# Tuning a minibinder against an HD/PDEase domain protein

The target was an HD/PDEase domain-containing protein from Phaeodactylibacter, or possibly one domain of it: MFALALPELLEALQFAAIKHQYDRRGGYSRLPYINHLIKVTNGLVNRCGFTEDTLLLAAVLHDIVEDTDVTGEELAERFGHEVAAIVLELTDDMSLSYEVRKQRQLETAAQLSRGARVIRLADKASNIEDIFSYPLDWSLDKKEAYLKNSEQIAAIIKGEHPRLDQWFDQTAKWAAQELEKQRQQ

The starting design was a 69-residue minibinder: QKKKLSVFTLEDMEEFKELVQIIQKIYMDAMEDDDDDDDEDDEEIMEAFQKFLQLLIEMFQSIQKNQNQ

The two are predicted to dock like this:
């Protein structure tokens, strides 16, 4: 009965691509930002089996308020209030420092809705994959801090889907092994 | 309420092509923004574009398959 509206997902991808067109994936990579968004969304579909349109739309759009001039009101008008609400839950206050934002993510994790928990966990898994796969200009201490913060958040928000939990857990275990290897060099 | 969205129409294909064209331009612009003459950097961006297309196609195929089941 309820099926993902393919045209709406295409519209969301087009909107995100245009709004993020000058954004680049952080670190040393020069990849257009849409690359991150497709990895998160594809992971929810192909690794986990999610098909809910509200969830997948919110995943595509999850950084748009944080990184662009798009407002929650504009999102609600274009994609509905449910999508906008999830995106706003995932939007950091960019006037705060990186470390304060990560601490706030941890402090508010228990308040996240189901959709926001799913996307946050997939986002953390995807970011960990990238942080430990690319030659990033981060110290090993900073990479370790990111992994630890992500694991703390995951411990609070897990439980929505077993394959999502497995994706995060396998990624975090792999990253811990990579960190150990790099420290021994 | 009666319409299933499991069928990829001609109109959906046109929108898909438009999305690909927009993304291709964004990746081409990423190569032009780099004054570095290192051809390996441009090859990495082009490979990432091809990977993006693969992930996009796989995602839509999986959604379509799940809706048909």
């Amino acid at each position: 009965m309820f099926a993902l509206a393919l045209p709406e997902l295409l519209e969301a991808l087009q909107f995100a691509a245009i709004k993020h067109q000058y954004d680049r994936r952080g670190g040393y990579s020069r990849l257009p930002y849409i690359n991150h968004l497709i990895k998160v969304t594809n992971g929810l579909v192909n690794r986990c089996g999610f098909t809910e349109d509200t969830l997948l739309l919110a995943a595509v759009l999850h950084d748009i308020v944080e990184d662009t001039d798009v407002t929650g009101e504009e999102l609600a008008e274009r994609f509905g209030h449910e999508v906008a609400a999830i995106v706003l839950e995932l939007t950091d206050d960019m006037s705060l420092s990186y470390e304060v934002r990560k601490q706030r993510q941890l402090e508010t994790a228990a308040q996240l809705s189901r959709g926001a928990r799913v996307i946050r966990l997939a986002d953390k898994a995807s970011n960990i994959e990238d942080i430990f796969s690319y030659p990033l200009d981060w110290s090993l201490d900073k990479k370790e801090a990111y992994l630890k913060n992500s694991e703390q958040i995951a411990a609070i928000i897990k439980g929505e889907h077993p394959r999502l939990d497995q994706w995060f857990d396998q990624t975090a275990k792999w990253a811990a092994q990579e960190l150990e290897k790099q420290r021994q060099q | 309420q009666k319409k299933k969205l499991s069928v990829f129409t001609l109109e959906d294909m046109e929108e898909f092509k438009e999305l690909v064209q927009i993304i291709q331009k964004i990746y081409m612009d990423a190569m032009e923004d780099d004054d570095d003459d290192d051809d390996e950097d441009d090859e990495e961006i082009m490979e990432a574009f091809q990977k993006f297309l693969q992930l996009l196609i796989e995602m839509f195929q999986s959604i379509q398959k799940n809706q048909n089941q």

The site was mostly helical. Target Leu6, Leu9, Leu10, Leu13, Ile34 and Ile38 offered a hydrophobic surface, bordered by polar residues and a loop carrying Arg24, Arg30 and Pro32. The binder covered it mainly with helices 2 and 3. All structures and outcomes here were computed rather than measured, so real binding may differ.

## 1. Y27N and E58M

This candidate was predicted to come out behind the starting design. Binder Tyr27 had rested on target Pro32 and hydrogen-bonded to Asn35, while binder Glu58 only grazed the target. Losing the ring was a plausible cost, but the candidate could not be placed reliably, and neither swap was tested alone.

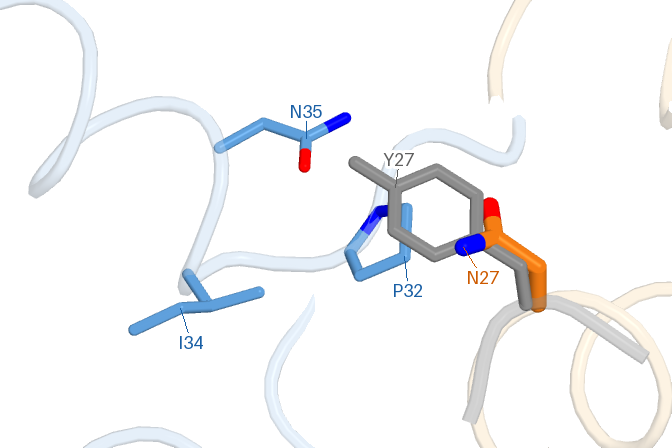
Y27N beside target Pro32, Ile34 and Asn35, with the old side chain gray, the new one orange and target residues blue. Throughout, dashed lines are the polar contacts of just the one model drawn; the text follows the consensus of the predictions, so the two can differ.

## 2. D41Q and I63Y

These swaps likely made a poorer binder than the start. Binder Ile63 had nestled against target Leu4, Leu6 and Val45, whereas binder Asp41 hardly reached target Arg30. Tyrosine may have been too bulky for that patch, though no dependable model of the complex emerged to show it.

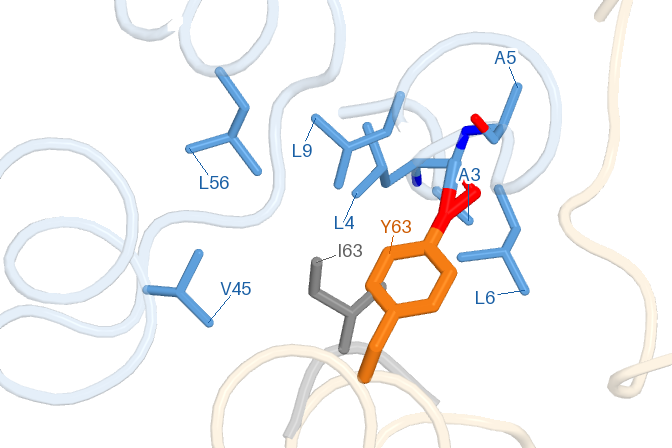
I63Y near target Leu4, Leu6, Leu9 and Val45.

## 3. F8W

For the F8W candidate, predicted binding strength grew. Both rings lay against target Leu6 from a binder loop, and binder Ile63 lost its contact with that leucine. Tryptophan's broader face may have covered Leu6 better, although the contacts alone did not explain the gain. The swap was carried forward.

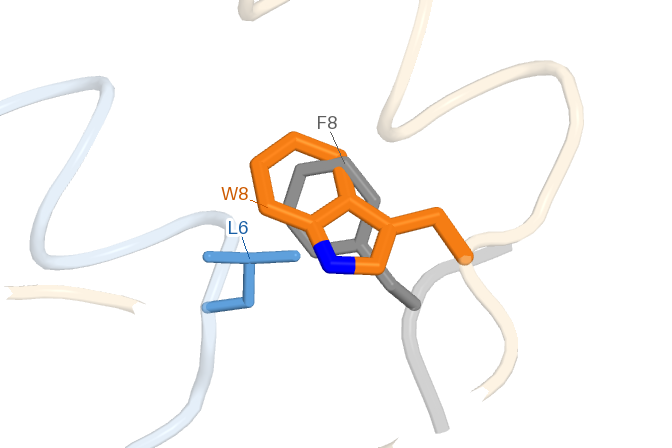
F8W beside target Leu6.

## 4. I26A and D36N

Following these swaps, the binder was modelled to bind far more weakly. Ile26, on binder helix 2, had spanned target Ala17, Gln21 and Pro32. Alanine kept only Pro32 and added a backbone hydrogen bond to target Arg24, while binder Leu55 slipped off target Ile38. Binder loop position 36 made no lasting contact in either form, so the lost isoleucine bulk was the likelier cause, though it was not isolated.

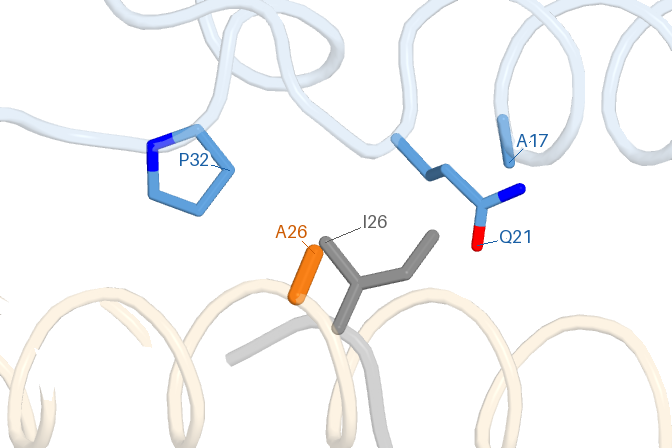
I26A with target Ala17, Gln21 and Pro32.

## 5. Q67E

For Q67E, the computed binding verdict was neutral. Near the binder's C-terminus, Gln67 only brushed target Ala3 and Leu4, and glutamate brushed Ala3 alone. So loose a contact probably gave the new charge little to affect. Gln67 stayed.

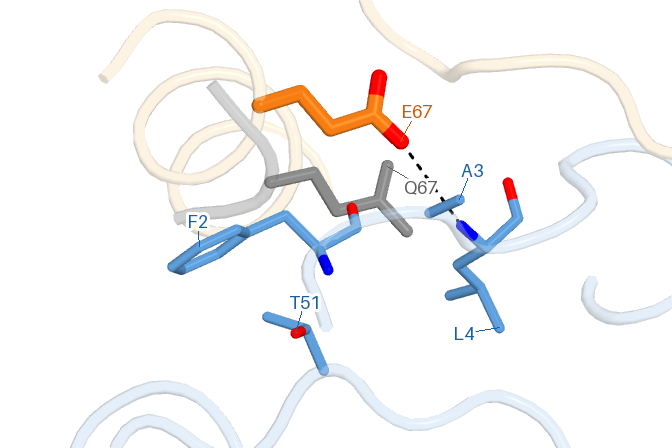
Q67E near target Phe2, Ala3, Leu4 and Thr51.

## 6. D12E

D12E was predicted to fall far behind the best design so far. On binder helix 2, the longer acid kept target Leu6 and also reached Pro7, but binder Leu55 and Leu56 both lost target Ile38. One extra methylene may have shifted the binder, trading central packing for a peripheral contact.

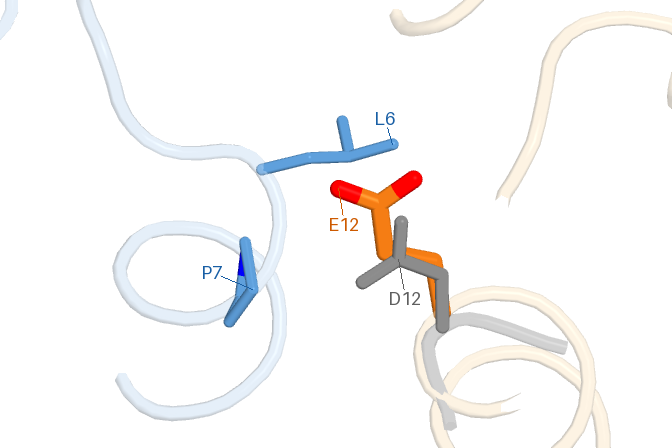
D12E beside target Leu6 and Pro7.

## 7. A48D and K51E

These helix 3 swaps likely made a better binder. Asp48 kept alanine's contact with target Leu31 and added Asn35. Binder Lys51 had lacked a steady partner, whereas Glu51 formed a salt bridge with target Lys39 and hydrogen bonds to Asn35 and Tyr134. Binder Tyr27 gave up its own bond to Asn35. Placing an acid opposite a target lysine plausibly helped, but the gain belonged to the pair, and both were kept.

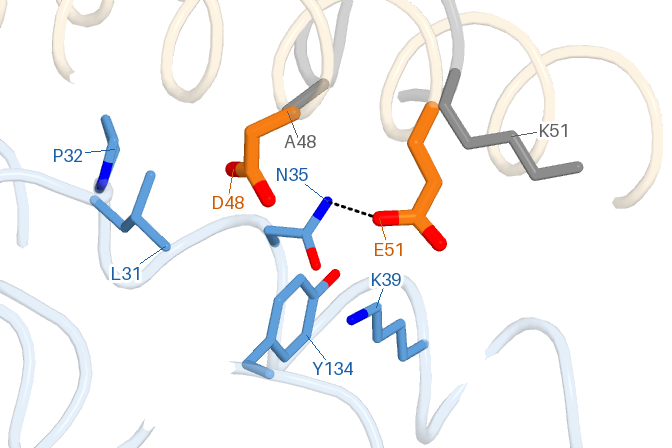
A48D and K51E with target Leu31, Pro32, Asn35, Lys39 and Tyr134.

## 8. L19I and D41L

For this candidate, expected binding strength shrank. At binder position 19, isoleucine kept target Gln14 but exchanged Leu13 for Leu10, which binder Phe16 stopped touching. Binder Asp41 had by now formed a salt bridge with target Arg30, something leucine could not do. Either the altered branching or the missing charge could have been responsible.

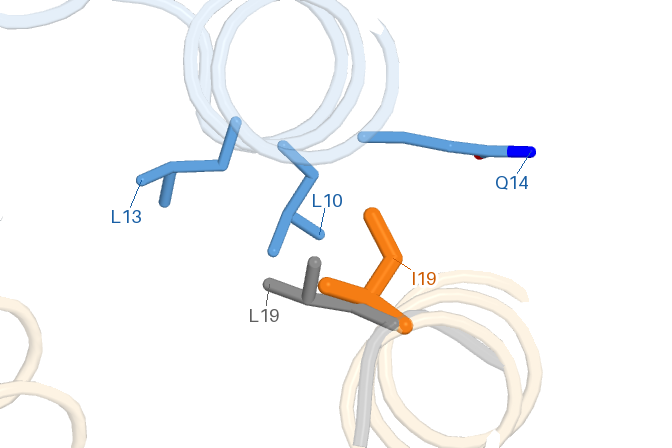
L19I among target Leu10, Leu13 and Gln14.

## 9. F60T

Following F60T, the binder was predicted to bind more strongly. Phe60, on helix 3, had touched target Leu6, Leu9, Leu10 and Leu13, and threonine retained only Leu6. However, binder Met59 now reached target Leu9, binder Ile63 regained target Leu4, and binder Glu58 hydrogen-bonded to target Asn42. The smaller residue perhaps let the helix settle more favorably, despite lost contacts with target Arg30. Thr60 was carried forward.

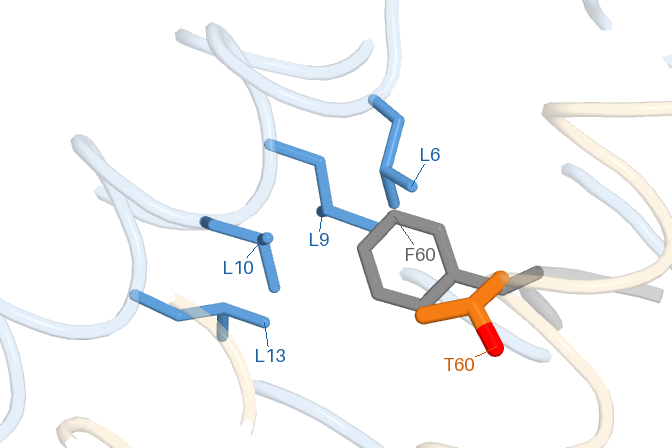
F60T facing target Leu6, Leu9, Leu10 and Leu13.

## 10. F52Y

The modelled verdict on F52Y was strongly unfavorable. Binder Phe52, on helix 3, had sat against target Ile34 and Ile38. Tyrosine kept Ile38 but left Ile34 for Asn35 and Lys39. Binder Glu51 also lost its salt bridge, and binder Leu55 lost target Ile38. Burying an unpaired hydroxyl is costly, which may have pushed the ring toward polar neighbors.

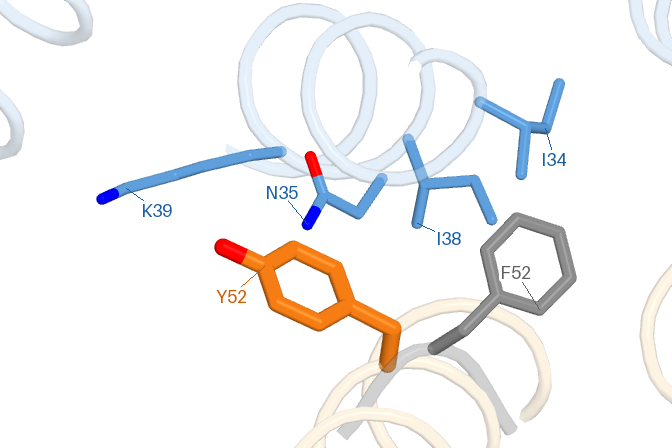
F52Y with target Ile34, Asn35, Ile38 and Lys39.

## 11. E44L

E44L was expected to come out level with the best design so far. Binder Glu44 had skimmed target Ser29, Leu31 and Tyr134, and leucine settled onto the latter two. Contacts with target Arg30 returned, but binder Glu58 lost its bond to target Asn42. These changes may have offset each other, and the swap was not kept.

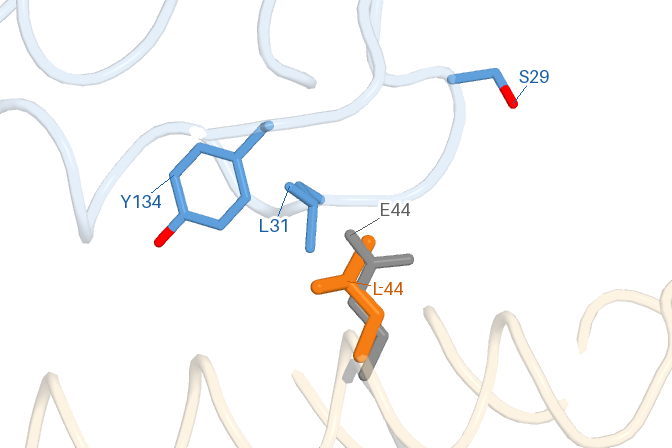
E44L near target Ser29, Leu31 and Tyr134.

## 12. D33E and N66I

With these swaps, the binder was likely on par with the best design so far. Either acid at binder position 33 formed a salt bridge with target Arg24, and either residue at position 66 leaned on target Thr51. The unchanged partners fitted the unchanged outcome, and neither swap was adopted.

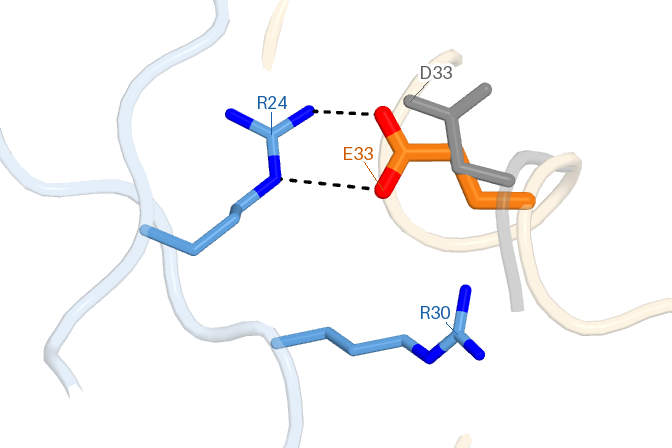
D33E with target Arg24 and Arg30.

## 13. Q67E

When Q67E was tried on the updated design, predicted binding strength held steady. Binder Gln67 now touched target Ala5 and hydrogen-bonded to the Leu6 backbone. Glutamate preserved only the hydrogen bond, and binder Asp33 lost its salt bridge with target Arg24. Neither loss appeared costly, but Gln67 remained.

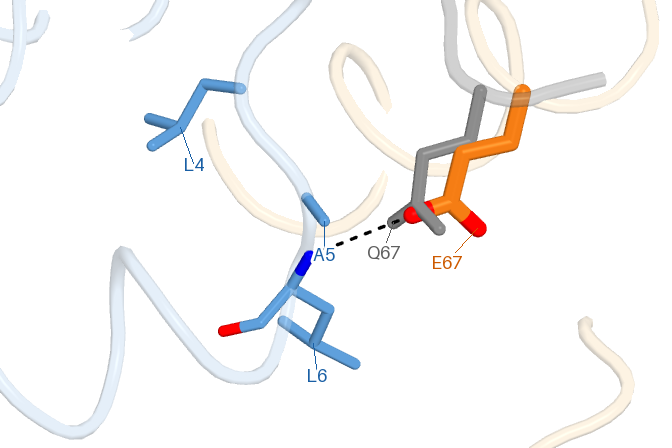
Q67E beside target Leu4, Ala5 and Leu6.

## 14. Y27H and L56R

Following these swaps, the binder was computed to bind far more weakly. Binder Tyr27 had covered target Pro32, and binder Leu56 had met target Ile38. The candidate had no trustworthy placement. Forcing a charged arginine against a hydrophobic surface was a plausible cause, although histidine could also have contributed.

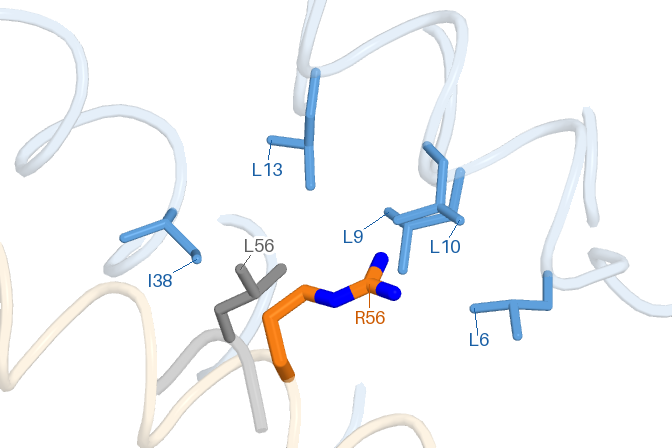
L56R, laid onto the earlier design's pose, with target Leu6, Leu9, Leu10, Leu13 and Ile38.

## 15. E18M

For E18M, the predicted verdict was neutral. At this position on binder helix 2, glutamate and methionine alike made only glancing contact with target Gln14, suggesting that neither contributed much. Glu18 was retained.

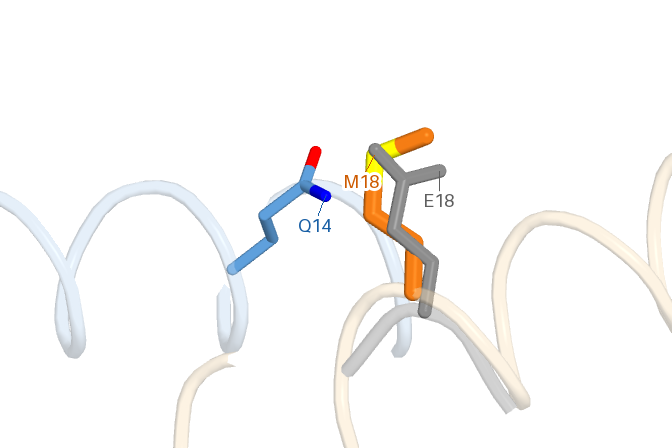
E18M beside target Gln14.

## 16. E44G and F52Y

This candidate was predicted to land far behind the best design so far. Binder Gly44 gave up glutamate's faint contacts, while binder Tyr52 abandoned target Ile34 and Ile38 for Asn35 and Lys39. Glycine can destabilize a helix, but F52Y alone had already caused a large setback and was probably enough here.

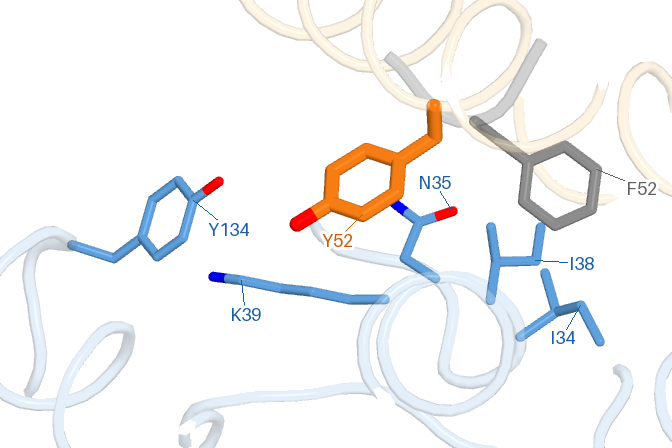
F52Y among target Ile34, Asn35, Ile38, Lys39 and Tyr134.

## 17. E51M

E51M likely left the binder on par with the best design so far. Binder Glu51 had hydrogen-bonded to target Asn35 and paired with Lys39, whereas methionine scarcely reached either. The salt bridge therefore seemed dispensable, and the gain in candidate 7 may have owed more to adding Asp48 or removing Lys51. Glu51 stayed.

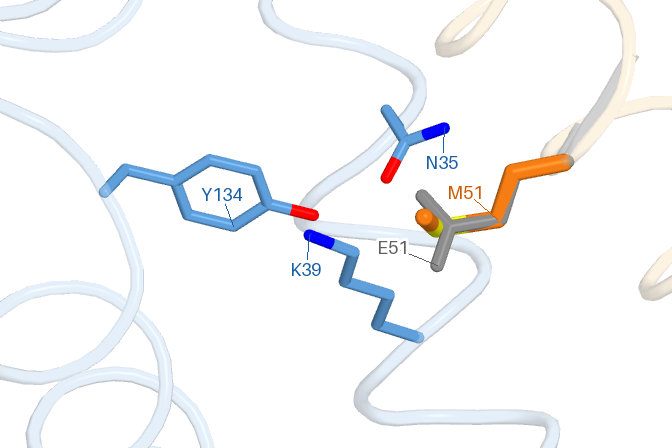
E51M near target Asn35, Lys39 and Tyr134.

## What this target wants from a binder

The best design overall carried F8W, A48D, K51E and F60T. It was predicted to bind far better than the start, with a confidently modelled interface.

Its sequence was: QKKKLSVWTLEDMEEFKELVQIIQKIYMDAMEDDDDDDDEDDEEIMEDFQEFLQLLIEMTQSIQKNQNQ

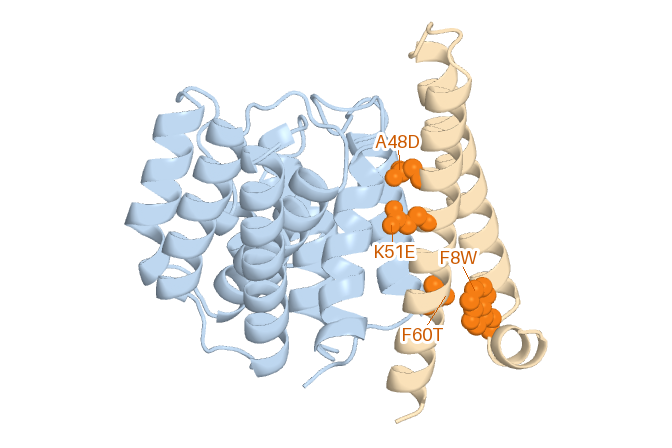
The final complex, with the target pale blue, the binder pale orange and the side chains changed by F8W, A48D, K51E and F60T as orange spheres.

The predictions favored a hydrophobic center, with binder Phe52, Leu55, Leu56 and Met59 around target Ile38. Every candidate seen to lose the contact between binder Leu55 and Ile38 fared far worse. On helix 2, Leu19, Ile26 and Tyr27 supplied further packing, although swaps there were only tested alongside others. Near target Leu6, the preferred size depended on position: a large tryptophan at binder position 8, a short aspartate at 12 and a small threonine at 60.

Beside target Asn35 and Lys39, the predictions favored binder Asp48 together with glutamate or methionine at 51. Binder positions 18, 33, 66 and 67 tolerated the swaps tried, and 44 accepted leucine. The clearest things to avoid, by these predictions, were a hydroxyl on the ring at 52 and a longer acid at 12. Paired swaps also cautioned against alanine at 26, smaller polar residues at 27, arginine at 56 and tyrosine at 63.